Designing a minibinder against YhcF

How can a small helical protein hold on to a surface where exposed backbone and charged side chains lie beside small nonpolar patches? Polar groups that give up water need new partners, while nonpolar groups need a matching shape. This was the problem posed by a site on YhcF, a GntR-family DNA-binding transcriptional regulator from Eubacteriales.

The target sequence was: MIKFNESTPIYMQMIQKIKADIVAGKLKGGEKMLSVREFSESFKVNPNTVQRVFQELEREGITYSQRGIGTFIVDSDELLNQLKNTQAQKYAKRFVDEMTELGMSKEEISKYLIKVLGE

The starting binder, 92 residues long, was: QSQYEGLSPEEREKLKEIQEKIQEIEKMLEEIEKEGPTEEGLEEAEKKVEEAIKLLKKNFTEEKAEYAYNDLSNNKAMVNMLKKELEELKAQ

In silico complex, binder last:
Amino acid sequence: MIKFNESTPIYMQMIQKIKADIVAGKLKGGEKMLSVREFSESFKVNPNTVQRVFQELEREGITYSQRGIGTFIVDSDELLNQLKNTQAQKYAKRFVDEMTELGMSKEEISKYLIKVLGE
Amino acid sequence: QSQYEGLSPEEREKLKEIQEKIQEIEKMLEEIEKEGPTEEGLEEAEKKVEEAIKLLKKNFTEEKAEYAYNDLSNNKAMVNMLKKELEELKAQ
Repeated sequence: MIKFNESTPIYMQMIQKIKADIVAGKLKGGEKMLSVREFSESFKVNPNTVQRVFQELEREGITYSQRGIGTFIVDSDELLNQLKNTQAQKYAKRFVDEMTELGMSKEEISKYLIKVLGE
Repeated sequence: QSQYEGLSPEEREKLKEIQEKIQEIEKMLEEIEKEGPTEEGLEEAEKKVEEAIKLLKKNFTEEKAEYAYNDLSNNKAMVNMLKKELEELKAQ
């Protein structure tokens, strides 16, 4: 059972989990998504919340719907690279912000990053 | 629905009451998102979320009412997100 944190809306956490599963290869391009009902029962959330998840995924171009058949993950290397790049930028910004809170200059931050990459 | 399975008639009626409060909160949040947040609207929504959480915890454990706990957690997080959005708009 997935436990949601209380600081972020659940529909956003579900979207992030689906994006993470796509990047990790657990959900593949062209794969059919679980139905609204199946997601609602799996996550123990109201179907309205799941419907919002699907609406947002489609708006972002991550999924598409075929009437009477279901919702499918877009099969695109460009989408996969976009999702990876967005997450990488998020991690990099967090890294820089936290190092800056320690009082490090840009040169010091770069030096630590190069050191870690050489290990 | 599966959320009511295994509950007594009294428990089912109480959970339906809580779910009605949750639906009211969701309607309020939809209107706030559509029309733009105001301090008064968010304060009212926050009060209703807190009252519903208190009622839910008084009557049910998380295991007995997972849907309602998740729904109210979502609603609470939505209120907090919209409050931050309002503060950012004021700072511009």

All structures and binding effects here were model predictions, and experiments might tell a different story.

The binder met the target mainly through its third helix. Each mutant was made from, and compared with, the best design so far, called the template. Changes always refer to the binder.

The first change, M78W, replaced a third-helix methionine that rested on the target's Pro9 and Tyr11. Predicted affinity fell. The mutant could not be placed reliably on the target, so crowding by the rigid indole ring was only a possible explanation.

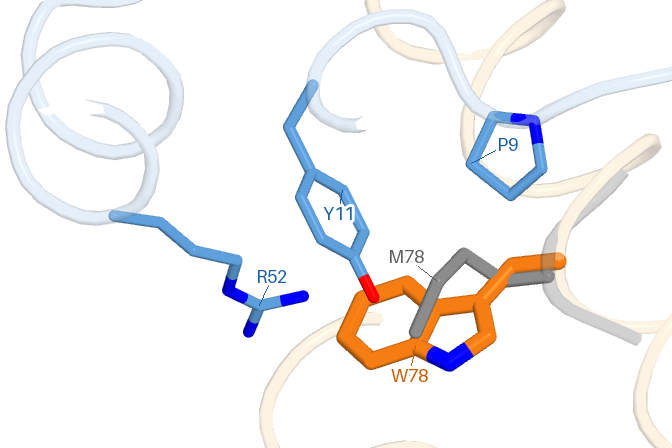
M78W near target Pro9, Tyr11 and Arg52, with the old side chain gray, the new one orange and target residues blue. Only one of the repeated predictions is pictured each time, with dashes for its possible hydrogen bonds; a bond that most other predictions lack is treated as absent in the text.

D71E lengthened a third-helix aspartate that hydrogen-bonded to the backbone of target Asn46. The modelled interface improved greatly, and this mutant became the template. Glutamate kept that bond, packed against Asn46 and added a hydrogen bond to target Thr49, while binder Gln3 and Gln19 also bonded to Asn46. The extra methylene probably let the carboxylate reach a partner beyond aspartate's range.

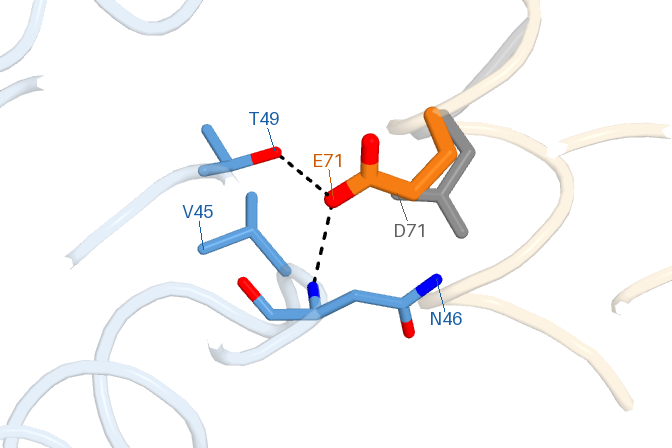
D71E beside target Val45, Asn46 and Thr49.

Farther along that helix, M81W altered a methionine lying against target Pro9 and Met12. It was predicted to be deleterious. Tryptophan kept those contacts and added target Thr8, but binder Asn70 lost its packing on target Ile10, and binder Asn74 lost its Pro9 contact and Tyr11 backbone bond. Accommodating the ring may have shifted the helix.

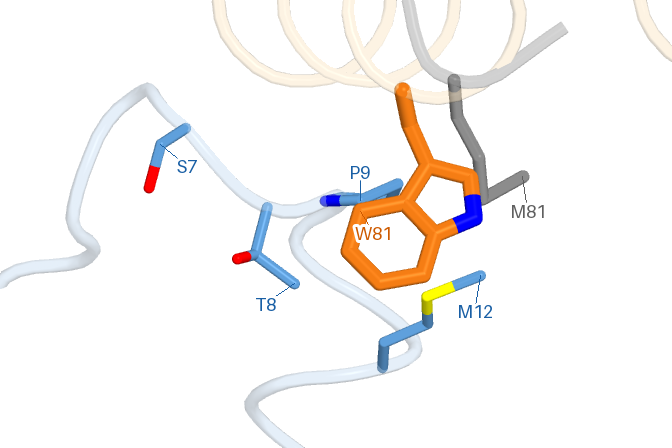
M81W with target Thr8, Pro9 and Met12.

N70S shortened a third-helix asparagine that touched target Ile10 and hydrogen-bonded to the backbone of Phe43 and Lys44. Predicted affinity fell sharply, and no dependable binding pose emerged. Serine was probably too short to replace the amide's bonds.

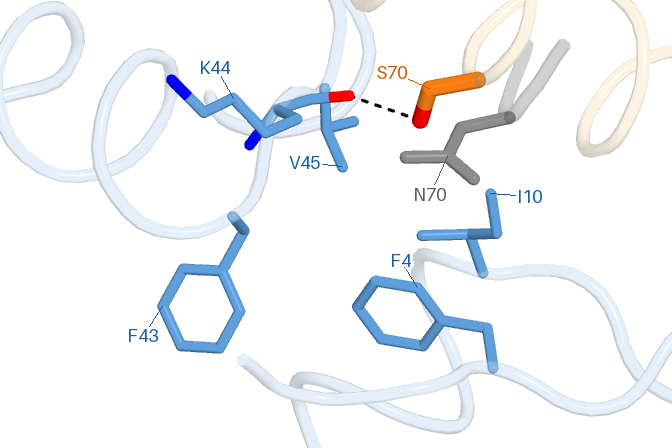
N70S near target Ile10, Phe43 and Lys44.

Next came Q1I+Q3F+E71F+S73A. In the binder's opening loop, Gln1 grazed target Arg37 and Gln3 bonded to target Asn46. On its third helix, Glu71 engaged target Asn46 and Thr49, and Ser73 brushed target Glu6. The modelled interface deteriorated severely, leaving the binder's position uncertain. Losing the glutamate's bonds was a plausible cause, though no change was isolated.

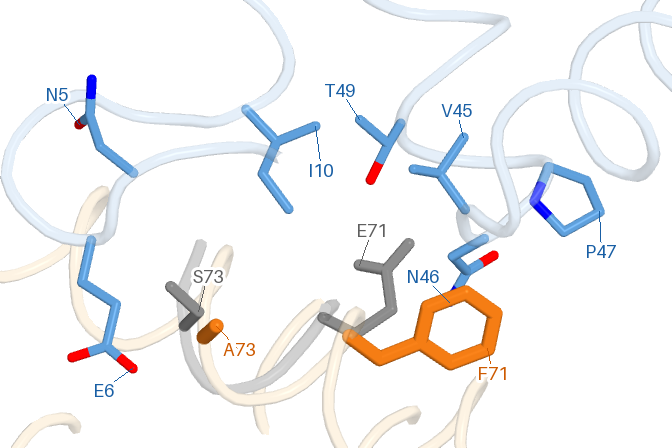
E71F and S73A with target Glu6, Asn46 and Thr49.

E26M+E66N+Y67W+E71R spanned two helices. The binder's first-helix Glu26 lightly touched target Asn48 and Thr49. Its third-helix Glu66 and Tyr67 lay against target Lys44, the tyrosine also met Val45, and its Glu71 bonded to target Asn46 and Thr49. The combination was predicted to be strongly deleterious and gave no trustworthy pose. Charge reversal at position 71 or bulk at 67 could have contributed.

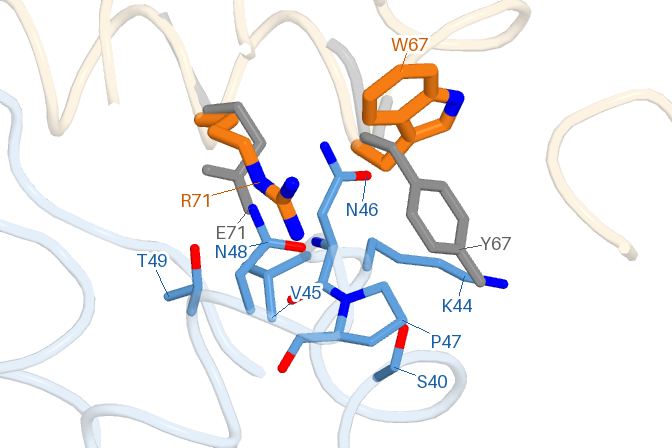
E71R and Y67W, laid onto the template's pose, near target Lys44, Val45, Asn46 and Thr49.

A77V enlarged a third-helix alanine nestled against target Thr8 and Pro9. Predicted affinity fell. Valine additionally reached target Glu6, but target Tyr11 lost its backbone bond to binder Asn74 and its packing with binder Met78. The branched side chain may have wedged the helix away.

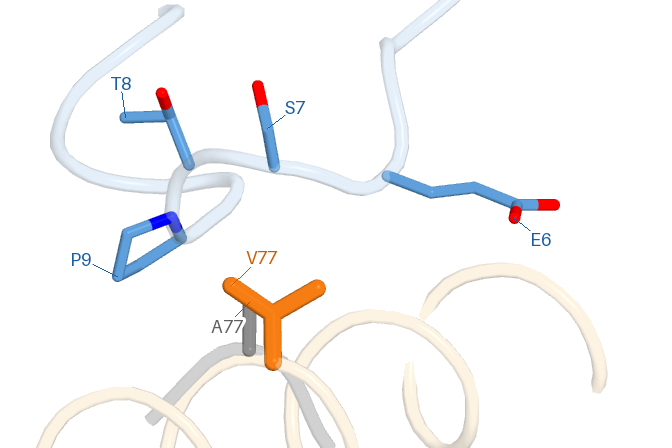
A77V beside target Glu6, Thr8 and Pro9.

On the first helix, E33D shortened the glutamate that formed a salt bridge with target Arg52. The modelled interface deteriorated. Aspartate made only glancing contact with the arginine, suggesting that the charge needed glutamate's reach to be useful.

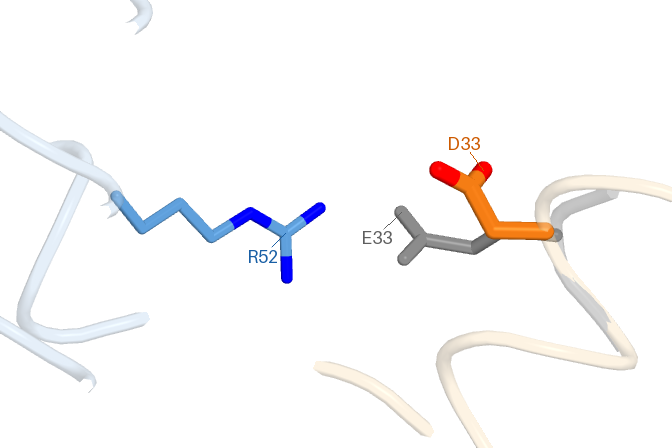
E33D opposite target Arg52.

N74M replaced a third-helix asparagine that packed against target Pro9 and Ile10 and bonded to the backbone of Ile10 and Tyr11. Predicted affinity fell steeply. Methionine extended the packing to target Tyr11 and Thr49 but made no hydrogen bonds. It likely covered backbone groups without compensating them for the loss of a polar partner.

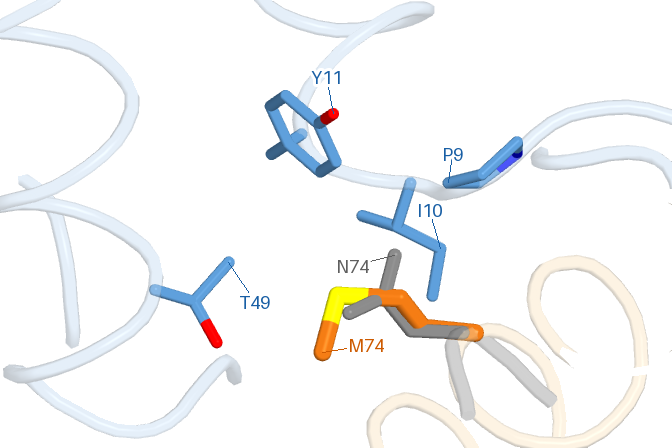
N74M among target Pro9, Ile10, Tyr11 and Thr49.

E66R+Y67P changed the neighbouring binder residues that leaned on target Lys44 and, in the tyrosine's case, Val45. This pair was predicted to be highly deleterious, and the complex had no well-defined arrangement. Proline, which lacks a backbone amide hydrogen, may have disrupted the helix, and arginine may have repelled the lysine.

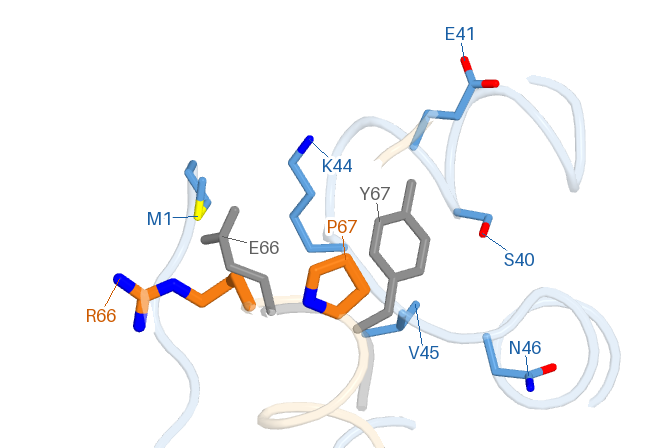
Y67P and E66R near target Lys44 and Val45.

E26L put leucine in place of the glutamate that skimmed target Asn48 and Thr49. It was predicted to be neutral, and the template stayed. Leucine only brushed Asn48, to which binder Gln23 gained a hydrogen bond. Neither glutamate nor leucine seemed to contribute much here.

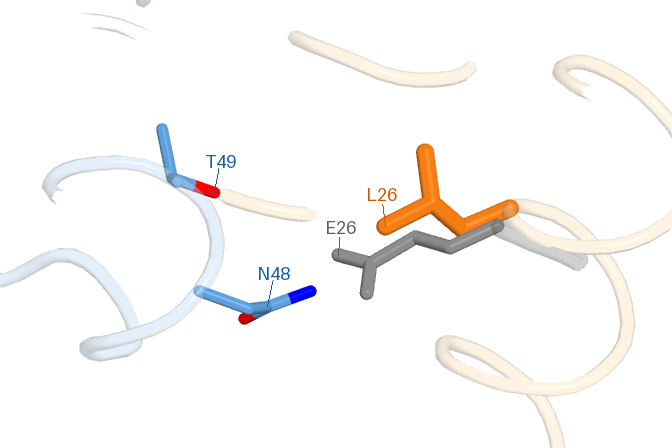
E26L beside target Asn48 and Thr49.

N70Q+M81N altered the asparagine that met target Ile10 and the backbone of Phe43 and Lys44, along with the methionine covering target Pro9 and Met12. The modelled interface deteriorated greatly, with no reliable placement of the binder. The longer amide may have overshot its partners, or the polar replacement at 81 may have suited its nonpolar patch poorly.

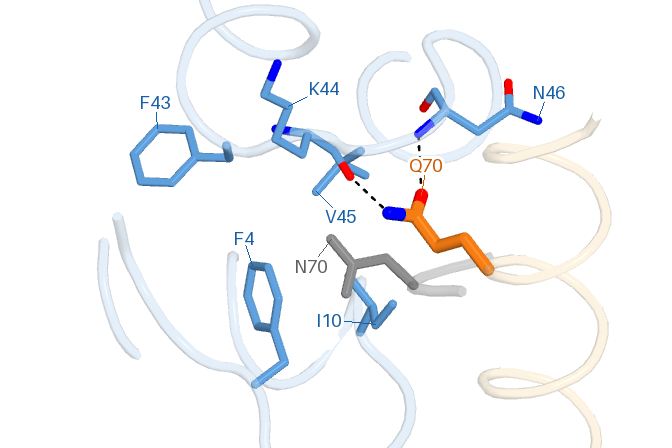
N70Q near target Ile10, Phe43 and Lys44.

Y67F+N74Q removed the hydroxyl from the ring on target Lys44 and Val45, and lengthened the amide that met target Pro9, Ile10 and Tyr11. Predicted affinity rose, and both changes joined D71E in the template. Phenylalanine spread its packing to target Ser40 and Glu41, and binder Ser2 bonded to Glu41. Glutamine, unlike methionine, preserved the backbone bonds, and it added a hydrogen bond to target Thr49. Either change, or both, could have supplied the gain.

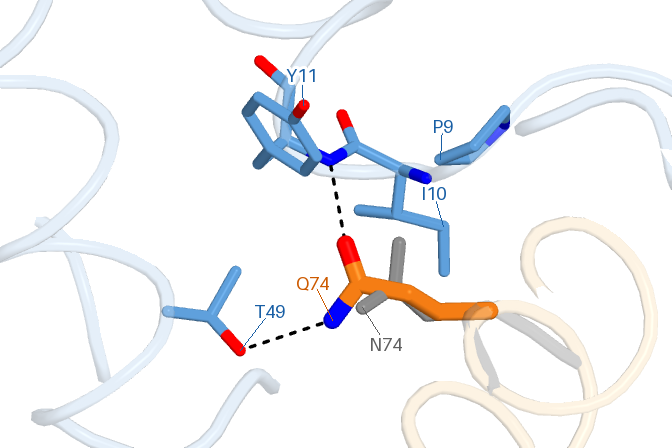
N74Q among target Pro9, Ile10, Tyr11 and Thr49.

In E26W+G41A, the outgoing glutamate scarcely met target Asn48, and the second-helix glycine had no lasting target contact. The pair was predicted to be deleterious. Tryptophan settled against target Arg52, while binder Gln23 and Asn70 picked up bonds to target Asn48 and the Phe43 backbone, respectively. These added contacts did not explain the result.

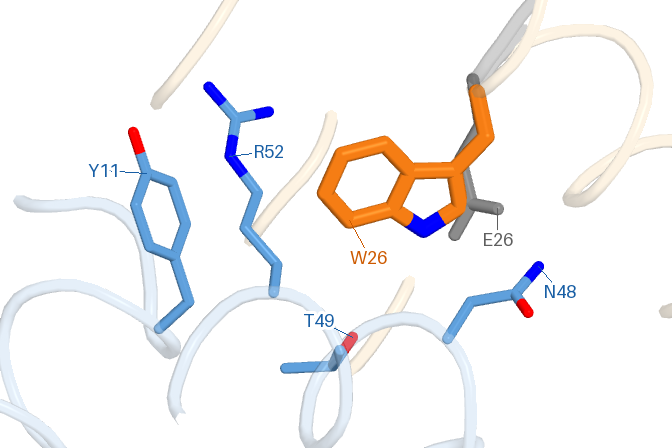
E26W near target Asn48, Thr49 and Arg52.

F67L+E71S shrank the ring spanning target Ser40, Glu41, Lys44 and Val45, and the glutamate bonded to target Asn46 and Thr49. Predicted affinity fell. Leucine retained only Lys44 and Val45, and serine hardly reached Asn46. Binder Glu26 gained a bond to Asn46, but binder Ser2, Gln19 and Gln74 lost theirs to target Glu41, Asn46 and Thr49, respectively. The smaller side chains apparently loosened a wider network.

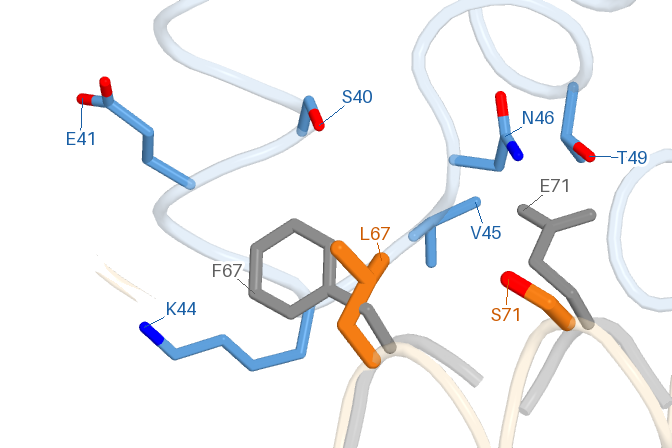
F67L and E71S with target Glu41, Lys44, Val45, Asn46 and Thr49.

Q23E+E26W+N59E+N75H involved all three helices. Binder Glu26 grazed target Asn48, while binder Gln23, Asn59 and Asn75 made no persistent target contact. The modelled interface improved, and all four changes entered the template. Tryptophan now lay across target Asn48, Thr49 and Arg52, while the other new residues still lacked steady partners. Its broad ring may have helped, but given the result with E26W+G41A, the accompanying changes evidently mattered.

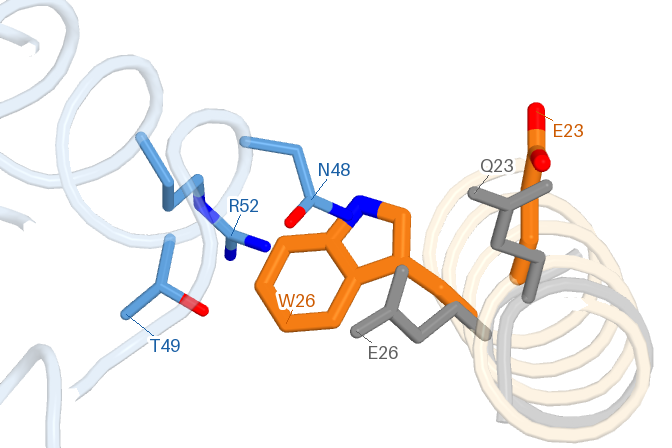
E26W and Q23E near target Asn48, Thr49 and Arg52.

A77F+M78I replaced the alanine against target Thr8 and Pro9 and the methionine against target Pro9 and Tyr11. A large fall in predicted affinity followed, and no convincing pose was found. As with A77V and M78W, this closely fitted stretch may have had little room for bulk or branching.

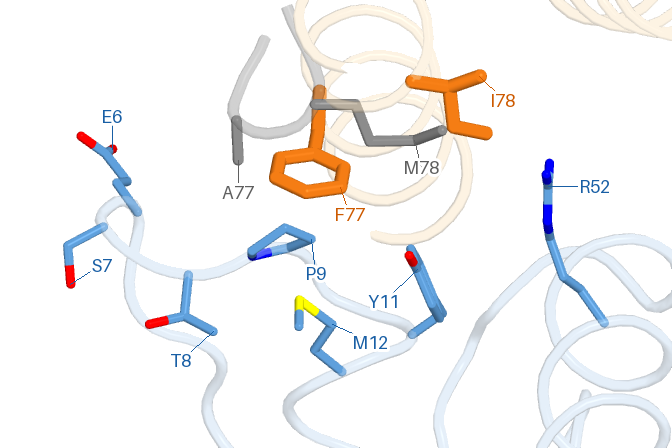
A77F and M78I beside target Thr8, Pro9 and Tyr11.

In the opening loop, S2D changed the serine that hydrogen-bonded to target Glu41. Predicted affinity was essentially unchanged, so the template was kept. Aspartate barely met Glu41, as might be expected of like charges, while binder Gln3 formed a bond to target Asn46 that perhaps offset the loss.

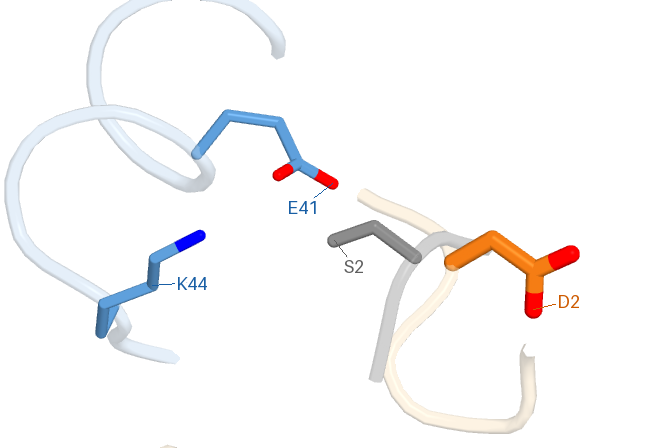
S2D near target Glu41 and Lys44.

E33A+F67M+E71R+Q74M changed the binder's partner for target Arg52, its ring on target Glu41, Lys44 and Val45, its glutamate at target Asn46 and Thr49, and its amide at target Pro9, Ile10, Tyr11 and Thr49. The mutant was predicted to be severely deleterious and could not be positioned with confidence. Removing several polar anchors together was the likely reason, though their shares could not be separated.

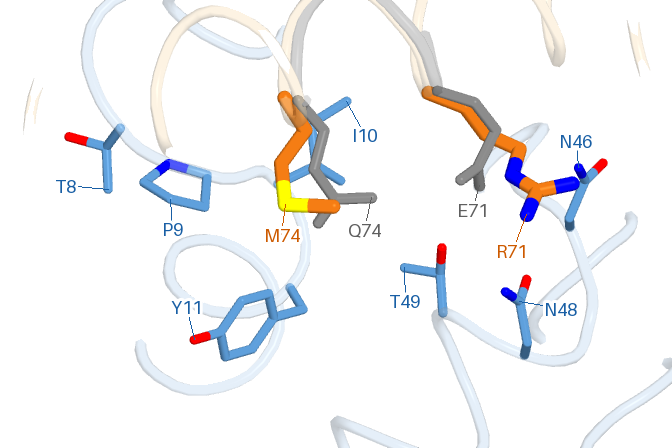
Q74M and E71R, laid onto the template's pose, near target Ile10, Tyr11, Asn46 and Thr49.

The best design overall was therefore Q23E+E26W+N59E+Y67F+D71E+N74Q+N75H. Its interface was modelled with confidence, and its predicted affinity was far above that of the start.

Its sequence was: QSQYEGLSPEEREKLKEIQEKIEEIWKMLEEIEKEGPTEEGLEEAEKKVEEAIKLLKKEFTEEKAEFAYNELSQHKAMVNMLKKELEELKAQ

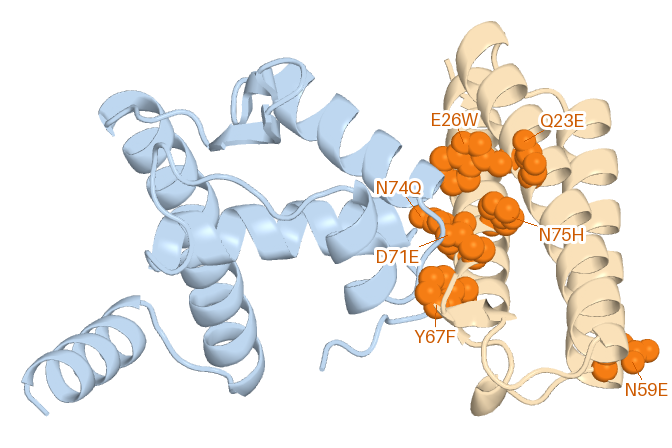
The final complex, with the target pale blue, the binder pale orange and side chains that differ from the start as orange spheres.

For this target, the predictions favored a third helix with polar side chains of well-matched length. Binder Asn70 bonded to the backbone of target Lys44, binder Glu71 reached target Asn46 and Thr49, and an amide at binder position 74, glutamine in the best design, satisfied the backbone of target Ile10 and Tyr11.

Around these, they favored close packing: an aromatic ring at binder position 67 against target Lys44 and Val45, a small alanine at 77, and flexible methionines at 78 and 81 around target Pro9. On the first helix, binder position 33 needed glutamate's length to pair with target Arg52, while tryptophan at 26 was favored only in one of its two combinations.

The predictions argued against shortening the acidic anchors, trading backbone-binding amides for other kinds of side chain, and adding bulk near target Pro9. Less directly, they argued against arginine at binder position 71 and proline within the third helix. Extra packing did not raise predicted affinity when it cost hydrogen bonds to the target's backbone.